# Mutating a minibinder against a GatB/YqeY domain

A loop proline, flanked by lysine and isoleucine, stands beside the helices that form this binding site. The target is a GatB/YqeY domain-containing protein from Candidatus Nomurabacteria, and the binder has 84 residues. All structures and outcomes here are computed predictions, with nothing measured in a laboratory.

Target: MLHEQVKNGVKEAMLAKDAGLLKARRNILAAFTNELVAQKRKPIESLSDEEALKVIERMVKKAKKAIEMFKQGGRADLVAEEEAEIKIFESYLSR

Starting binder: MSVLKVLIEYLEGMLEEAEGKDPEELMDMFIFADTVQVVADQAAEELAEDDDDDDPEMERLIREAQKVASRLQRRILEILERRQ

Predicted starting complex, target first:
């Protein structure tokens, strides 16, 4: 289950102290929790794989828009950070 | 009902039940608290970006979510340390 894989991935990243990987996975898990509550479901439930993939797709789309804004503001540092995060998000979509 | 209000209620229930949980359950609760902190931080960022956004109730919920989540995480660490 994709939702459980992301939760387990947060646990692993905390132990491995990989800050970038942890940040991206924490953001995904937060988005899953927001989706559950928006649907009036318990926040401790799991999304289906179809639901989880749709959430991640929306996150990628939003992140790509943020990159365009950072480029216009001359913030190459923030572009690089966002691009690294998107690669992690996209790794879940290629399944 | 606000997403944060729902999450705070779950955190409070976890605080009441934490002592009776096994280490795997405690780790799941720790991760949930971390997730709530991310949700609260995102809400704080959104609030700061809106110049006309004077929402004292949302500010209160953000602070309460962060506070209760931190309290739960500290409680879990204390429980795990005592059991060693």

Each candidate carries binder mutations and is compared with the incumbent, the best design so far.

## L to Y at position 7, D to Y at position 28

Binder L7 packs against target T33 and P43, while binder D28 forms a salt bridge with target K11. What happens with tyrosine at both?

The pair is predicted to be deleterious. Y7 hydrogen-bonds to target T33 and N34, and Y28 to target N8, but the salt bridge disappears. Binder I31 and F32 also lose packing, suggesting that the added bulk disturbs the nonpolar fit.

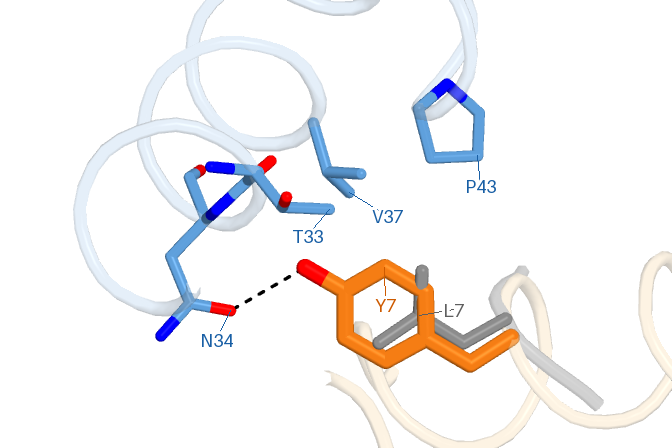
L to Y at position 7 beside target T33, N34, V37 and P43, with the old side chain gray, the new orange and the target's residues blue. In every panel, a dashed line is a polar contact in that particular model; the text follows the consensus of the predictions, so the two can differ.

## R to K at position 75

Binder R75, in helix 3, makes no steady target contact. Does lysine change anything?

The swap is predicted to be neutral. K75 keeps the positive charge and likewise stays off the target.

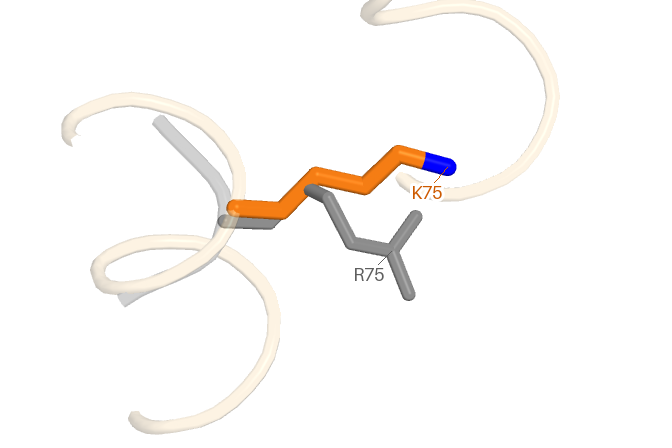
R to K at position 75, with no target residue close enough to draw.

## M to A at position 29

Binder M29 sits in helix 2 without a lasting target contact. What does shortening it do?

The predicted effect is neutral. Alanine makes no contact either, and suits a helix well.

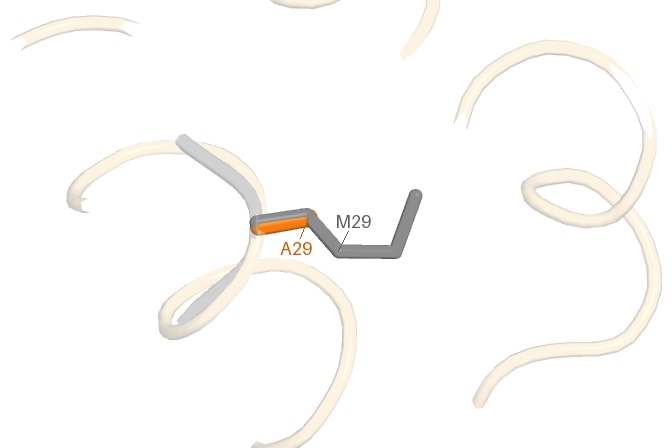
M to A at position 29, with no target residue nearby.

## L to E at position 7, V to A at position 39

Binder L7 rests on target T33 and P43, and binder V39 on target A30 and N34. How do glutamate and alanine compare?

Together they are predicted to be strongly deleterious. Both merely graze the target, and binder Y10 and F32 lose target I44. Charge beside a nonpolar patch and a shortened packing group are both plausible causes.

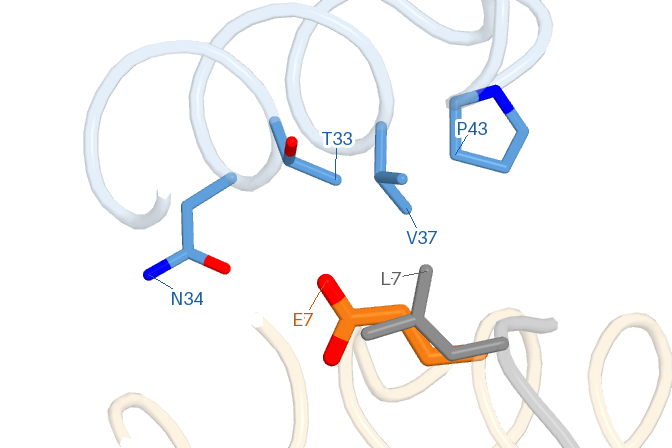
L to E at position 7 near target T33, N34, V37 and P43.

## I to W at position 31, T to Y at position 35

Binder I31 touches target V10, K11 and M14; binder T35 touches target L29, A30 and T33. What follows from installing aromatics?

The prediction is deleterious. W31 reaches target R26 and Y35 hydrogen-bonds to target N34, but the binder shifts and its V3 and V6 leave target V37. The rings together probably exceed the available space.

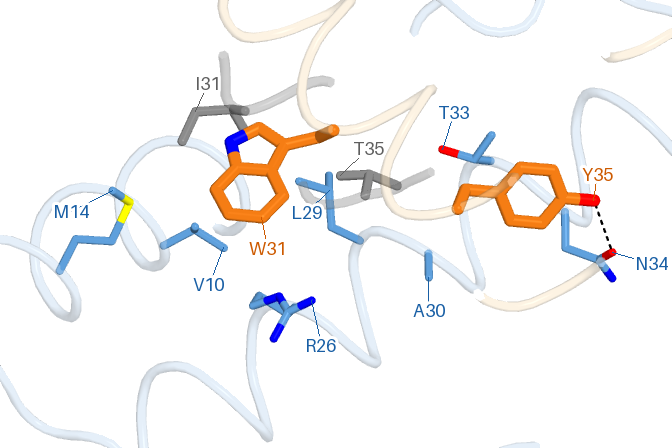
I to W at position 31 and T to Y at position 35 among target V10, M14, R26, L29, A30, T33 and N34.

## M to L at position 27, Q to G at position 42

Binder M27 lies against target K11, and binder Q42 brushes target N27, A30 and N34. How do leucine and glycine fare?

This candidate is predicted to be deleterious. L27 retains the lysine contact, while G42 touches nothing steadily. Glycine may weaken helix 2, though either mutation could be responsible.

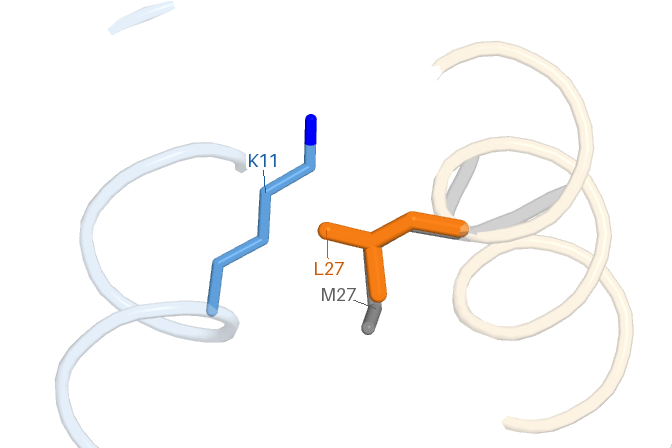
M to L at position 27 beside target K11.

## M to I at position 27

What if binder M27, against target K11, becomes isoleucine with no other mutation?

This is predicted to be deleterious. I27 still meets the lysine, and binder D28 gains packing against target K7, so the contacts offer no explanation. Isoleucine's branching may suit this helical position poorly.

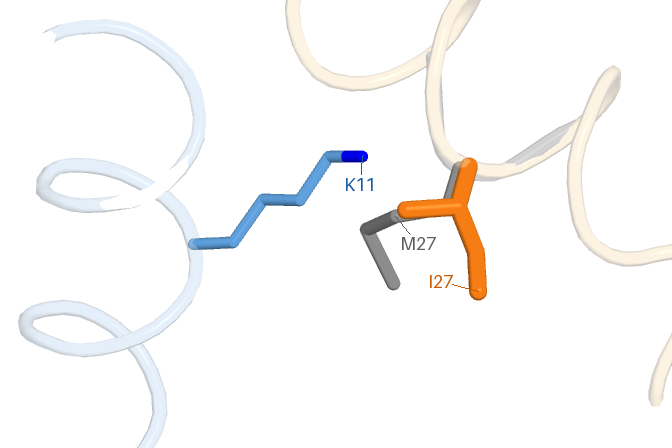
M to I at position 27 beside target K11.

## M to V at position 14, Q to N at position 42

Binder M14 grazes target I44, and binder Q42 grazes target N27, A30 and N34. Does shortening both matter?

The combination is predicted to be deleterious. V14 loses contact, N42 brushes only target N27, and binder V6 leaves target P43. Shorter reach or lower helix propensity could explain it.

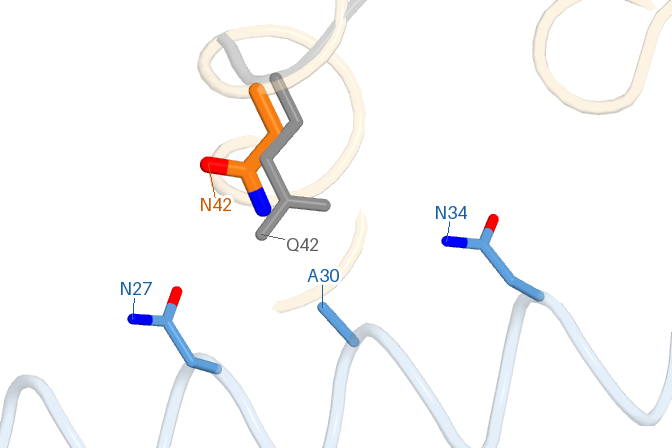
Q to N at position 42 near target N27, A30 and N34.

## M to D at position 27, F to V at position 32

Binder M27 contacts target K11, and binder F32 covers target P43 and I44. What do aspartate and valine do together?

Their predicted effect is neutral. D27 scarcely reaches the lysine, while V32 keeps both loop partners. Binder V6, I31 and D34 lose some packing, perhaps offset by gains including a hydrogen bond from binder Q42 to target N27.

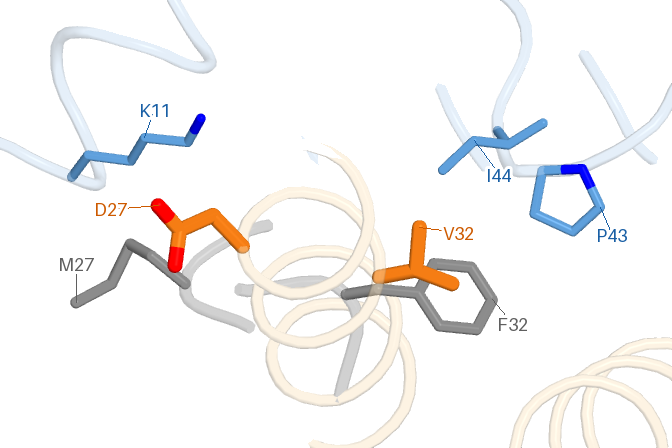
F to V at position 32 and M to D at position 27, with target K11, P43 and I44.

## D to S at position 28, V to I at position 39

Binder D28 pairs with target K11, and binder V39 sits against target A30 and N34. How do serine and isoleucine perform?

The pair is predicted to be beneficial, and both mutations enter the incumbent. S28 trades the salt bridge for a hydrogen bond to target K7, and I39 additionally reaches target T33, although binder L7 and I31 lose some packing. Isoleucine's extra carbon may fill space against the target helix, but neither mutation is tested alone.

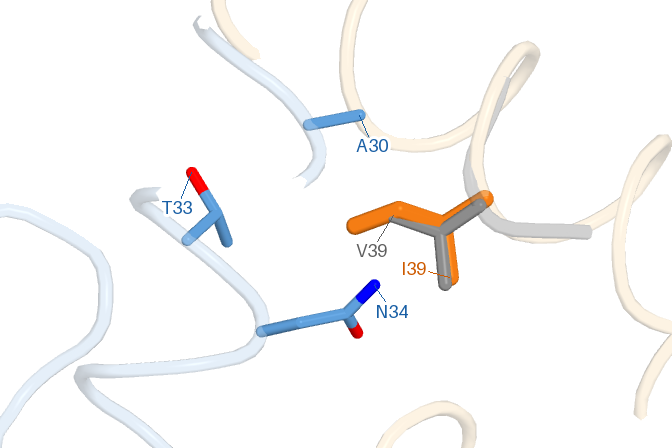
V to I at position 39 beside target A30, T33 and N34.

## F to V at position 32

In the new incumbent, binder F32 still covers target P43 and I44. What does valine do by itself?

It is predicted to be strongly deleterious. V32 touches the same residues, but binder V6 loses target P43 and binder S28 loses its hydrogen bond. The ring may fill this spot better. The earlier neutral result came with D27, D28 and V39 in the binder, so valine's cost apparently depends on context.

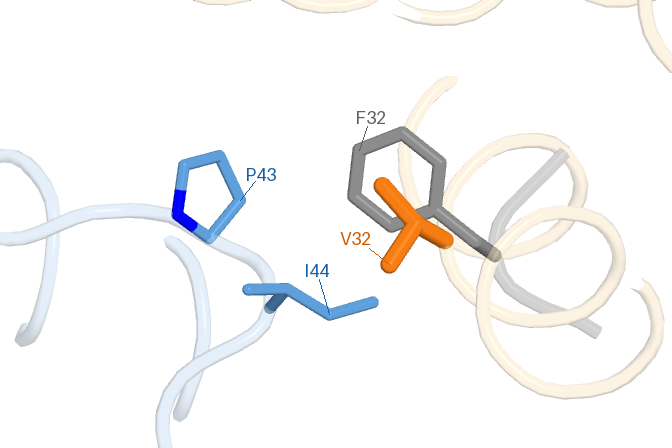
F to V at position 32 beside target P43 and I44.

## A to T at position 65

Binder A65, in helix 3, has no stable target partner. Does threonine make a difference?

The mutation is predicted to be neutral. T65 stays off the target, while binder T35 switches from target T33 to L29. Binder S28 loses its hydrogen bond, suggesting that bond is dispensable.

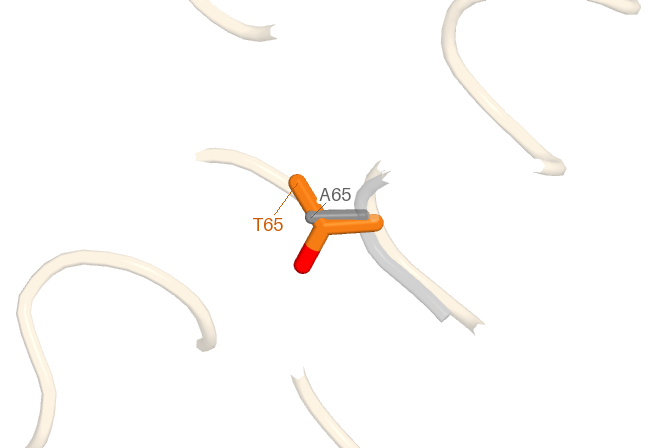
A to T at position 65, with no target residue nearby.

## M to P at position 1, D to N at position 54

Binder M1 and D54 are loop residues without steady target contacts. What about proline and asparagine?

The predicted outcome is neutral. Neither engages the target, and loops often accommodate both residue types.

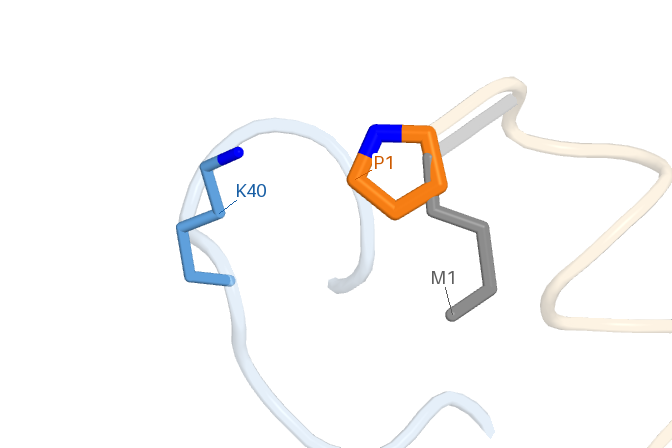
M to P at position 1, with target K40.

## E to R at position 12

Binder E12, in helix 1, has no consistent target contact. Does reversing its charge matter?

The reversal is predicted to be neutral, probably because R12 also finds no target partner.

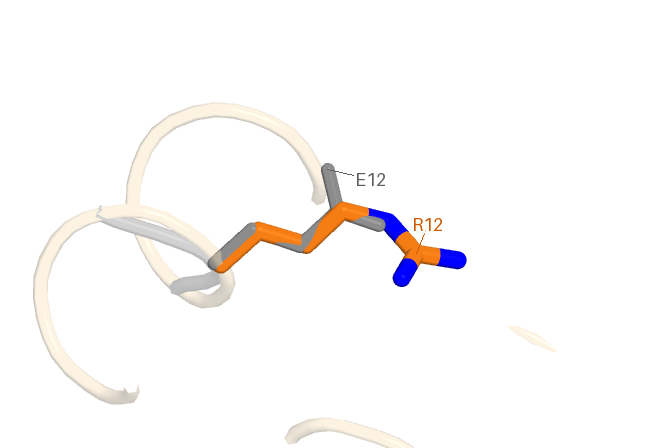
E to R at position 12, with no target residue in range.

## R to K at position 71

Binder R71, in helix 3, lies outside the interface. How does lysine compare?

The prediction is neutral. K71 preserves the charge and adds no contact.

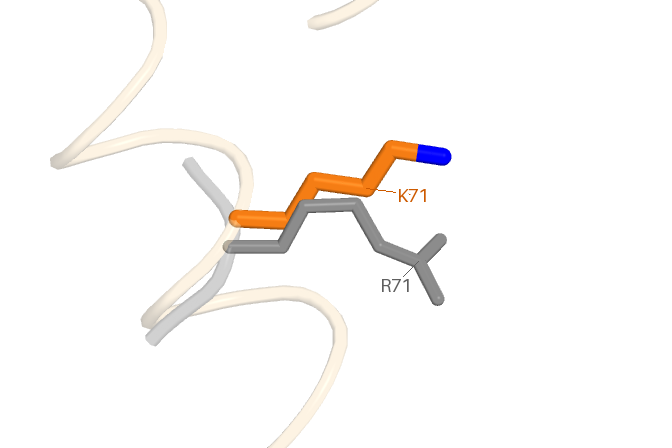
R to K at position 71, with no target residue nearby.

## V to A at position 36

Binder V36, in helix 2, makes no steady target contact. What does trimming it do?

Alanine is predicted to be beneficial and joins the incumbent. A36 has no target partner either, but binder I31 gains packing against target K7. The effect is probably indirect: alanine favors helices and may help this one settle.

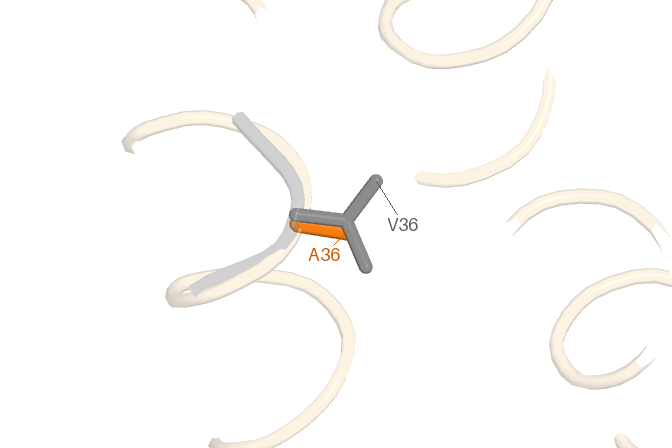
V to A at position 36, with no target residue in range.

## V to Y at position 38

Binder V38 packs against target R26 and A30. What happens with tyrosine?

The change is predicted to be neutral. Y38 keeps both partners and hydrogen-bonds to target N27. There seems to be room, but the new bond may only replace one to water.

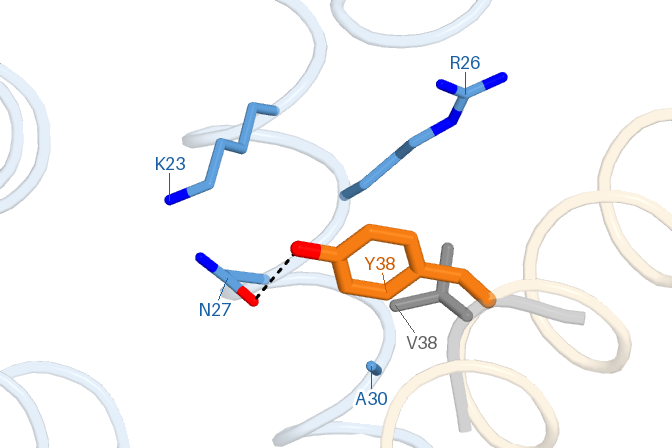
V to Y at position 38 near target K23, R26, N27 and A30.

## D to N at position 54

Binder D54 sits in a loop outside the interface. Does removing its charge alone matter?

This is predicted to be neutral, matching the result alongside proline. N54 makes no steady target contact.

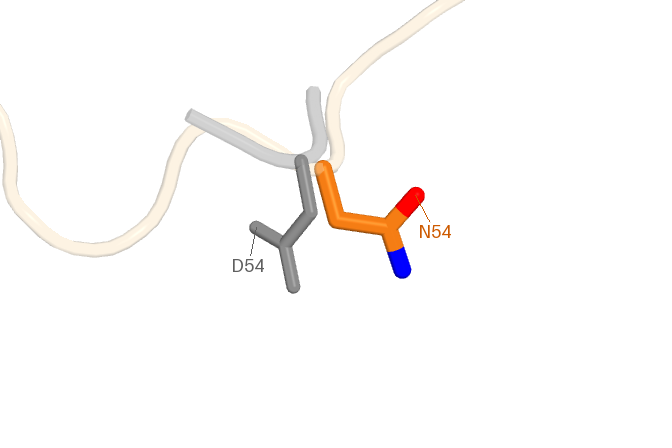
D to N at position 54, with no target residue nearby.

## The final design

The best design carries D to S at position 28, V to A at position 36 and V to I at position 39. It is predicted to improve on the start, with a confidently modelled interface.

Final binder: MSVLKVLIEYLEGMLEEAEGKDPEELMSMFIFADTAQVIADQAAEELAEDDDDDDPEMERLIREAQKVASRLQRRILEILERRQ

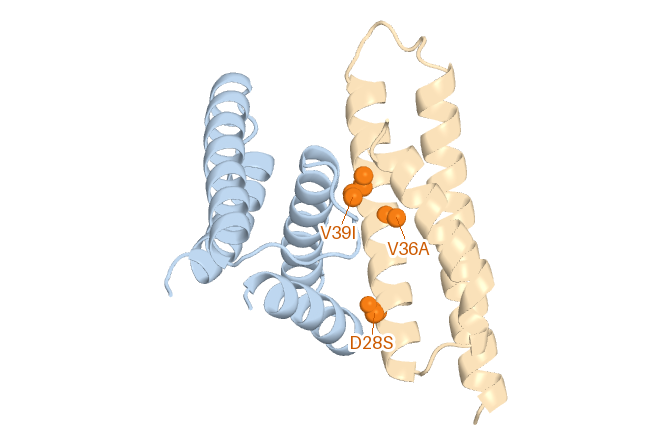
The final complex, with the target pale blue, the binder pale orange and the mutated side chains as orange spheres.

## What this target wants

The predictions favor nonpolar cover for target V37, P43 and I44, supplied by binder V3, V6, L7, Y10 and especially the ring of F32. Along the target's helices, they favor moderately sized side chains: binder I31 against target V10 and M14, and binder T35, V38 and I39 around target A30. Binder M27 lies along target K11, and alanine at binder position 36 appears to help indirectly.

Polar partners complete the modelled interface: binder D34 with target R26, binder S28 with target K7, and binder Q42 with target N27. Extra hydrogen bonds do not guarantee a predicted gain.

The predictions argue against isoleucine at binder position 27, valine at 32 in the improved background, and paired aromatics at 7 and 28 or 31 and 35. They also disfavor shortening 42 alongside leucine at 27 or valine at 14, and strongly disfavor glutamate at 7 with alanine at 39.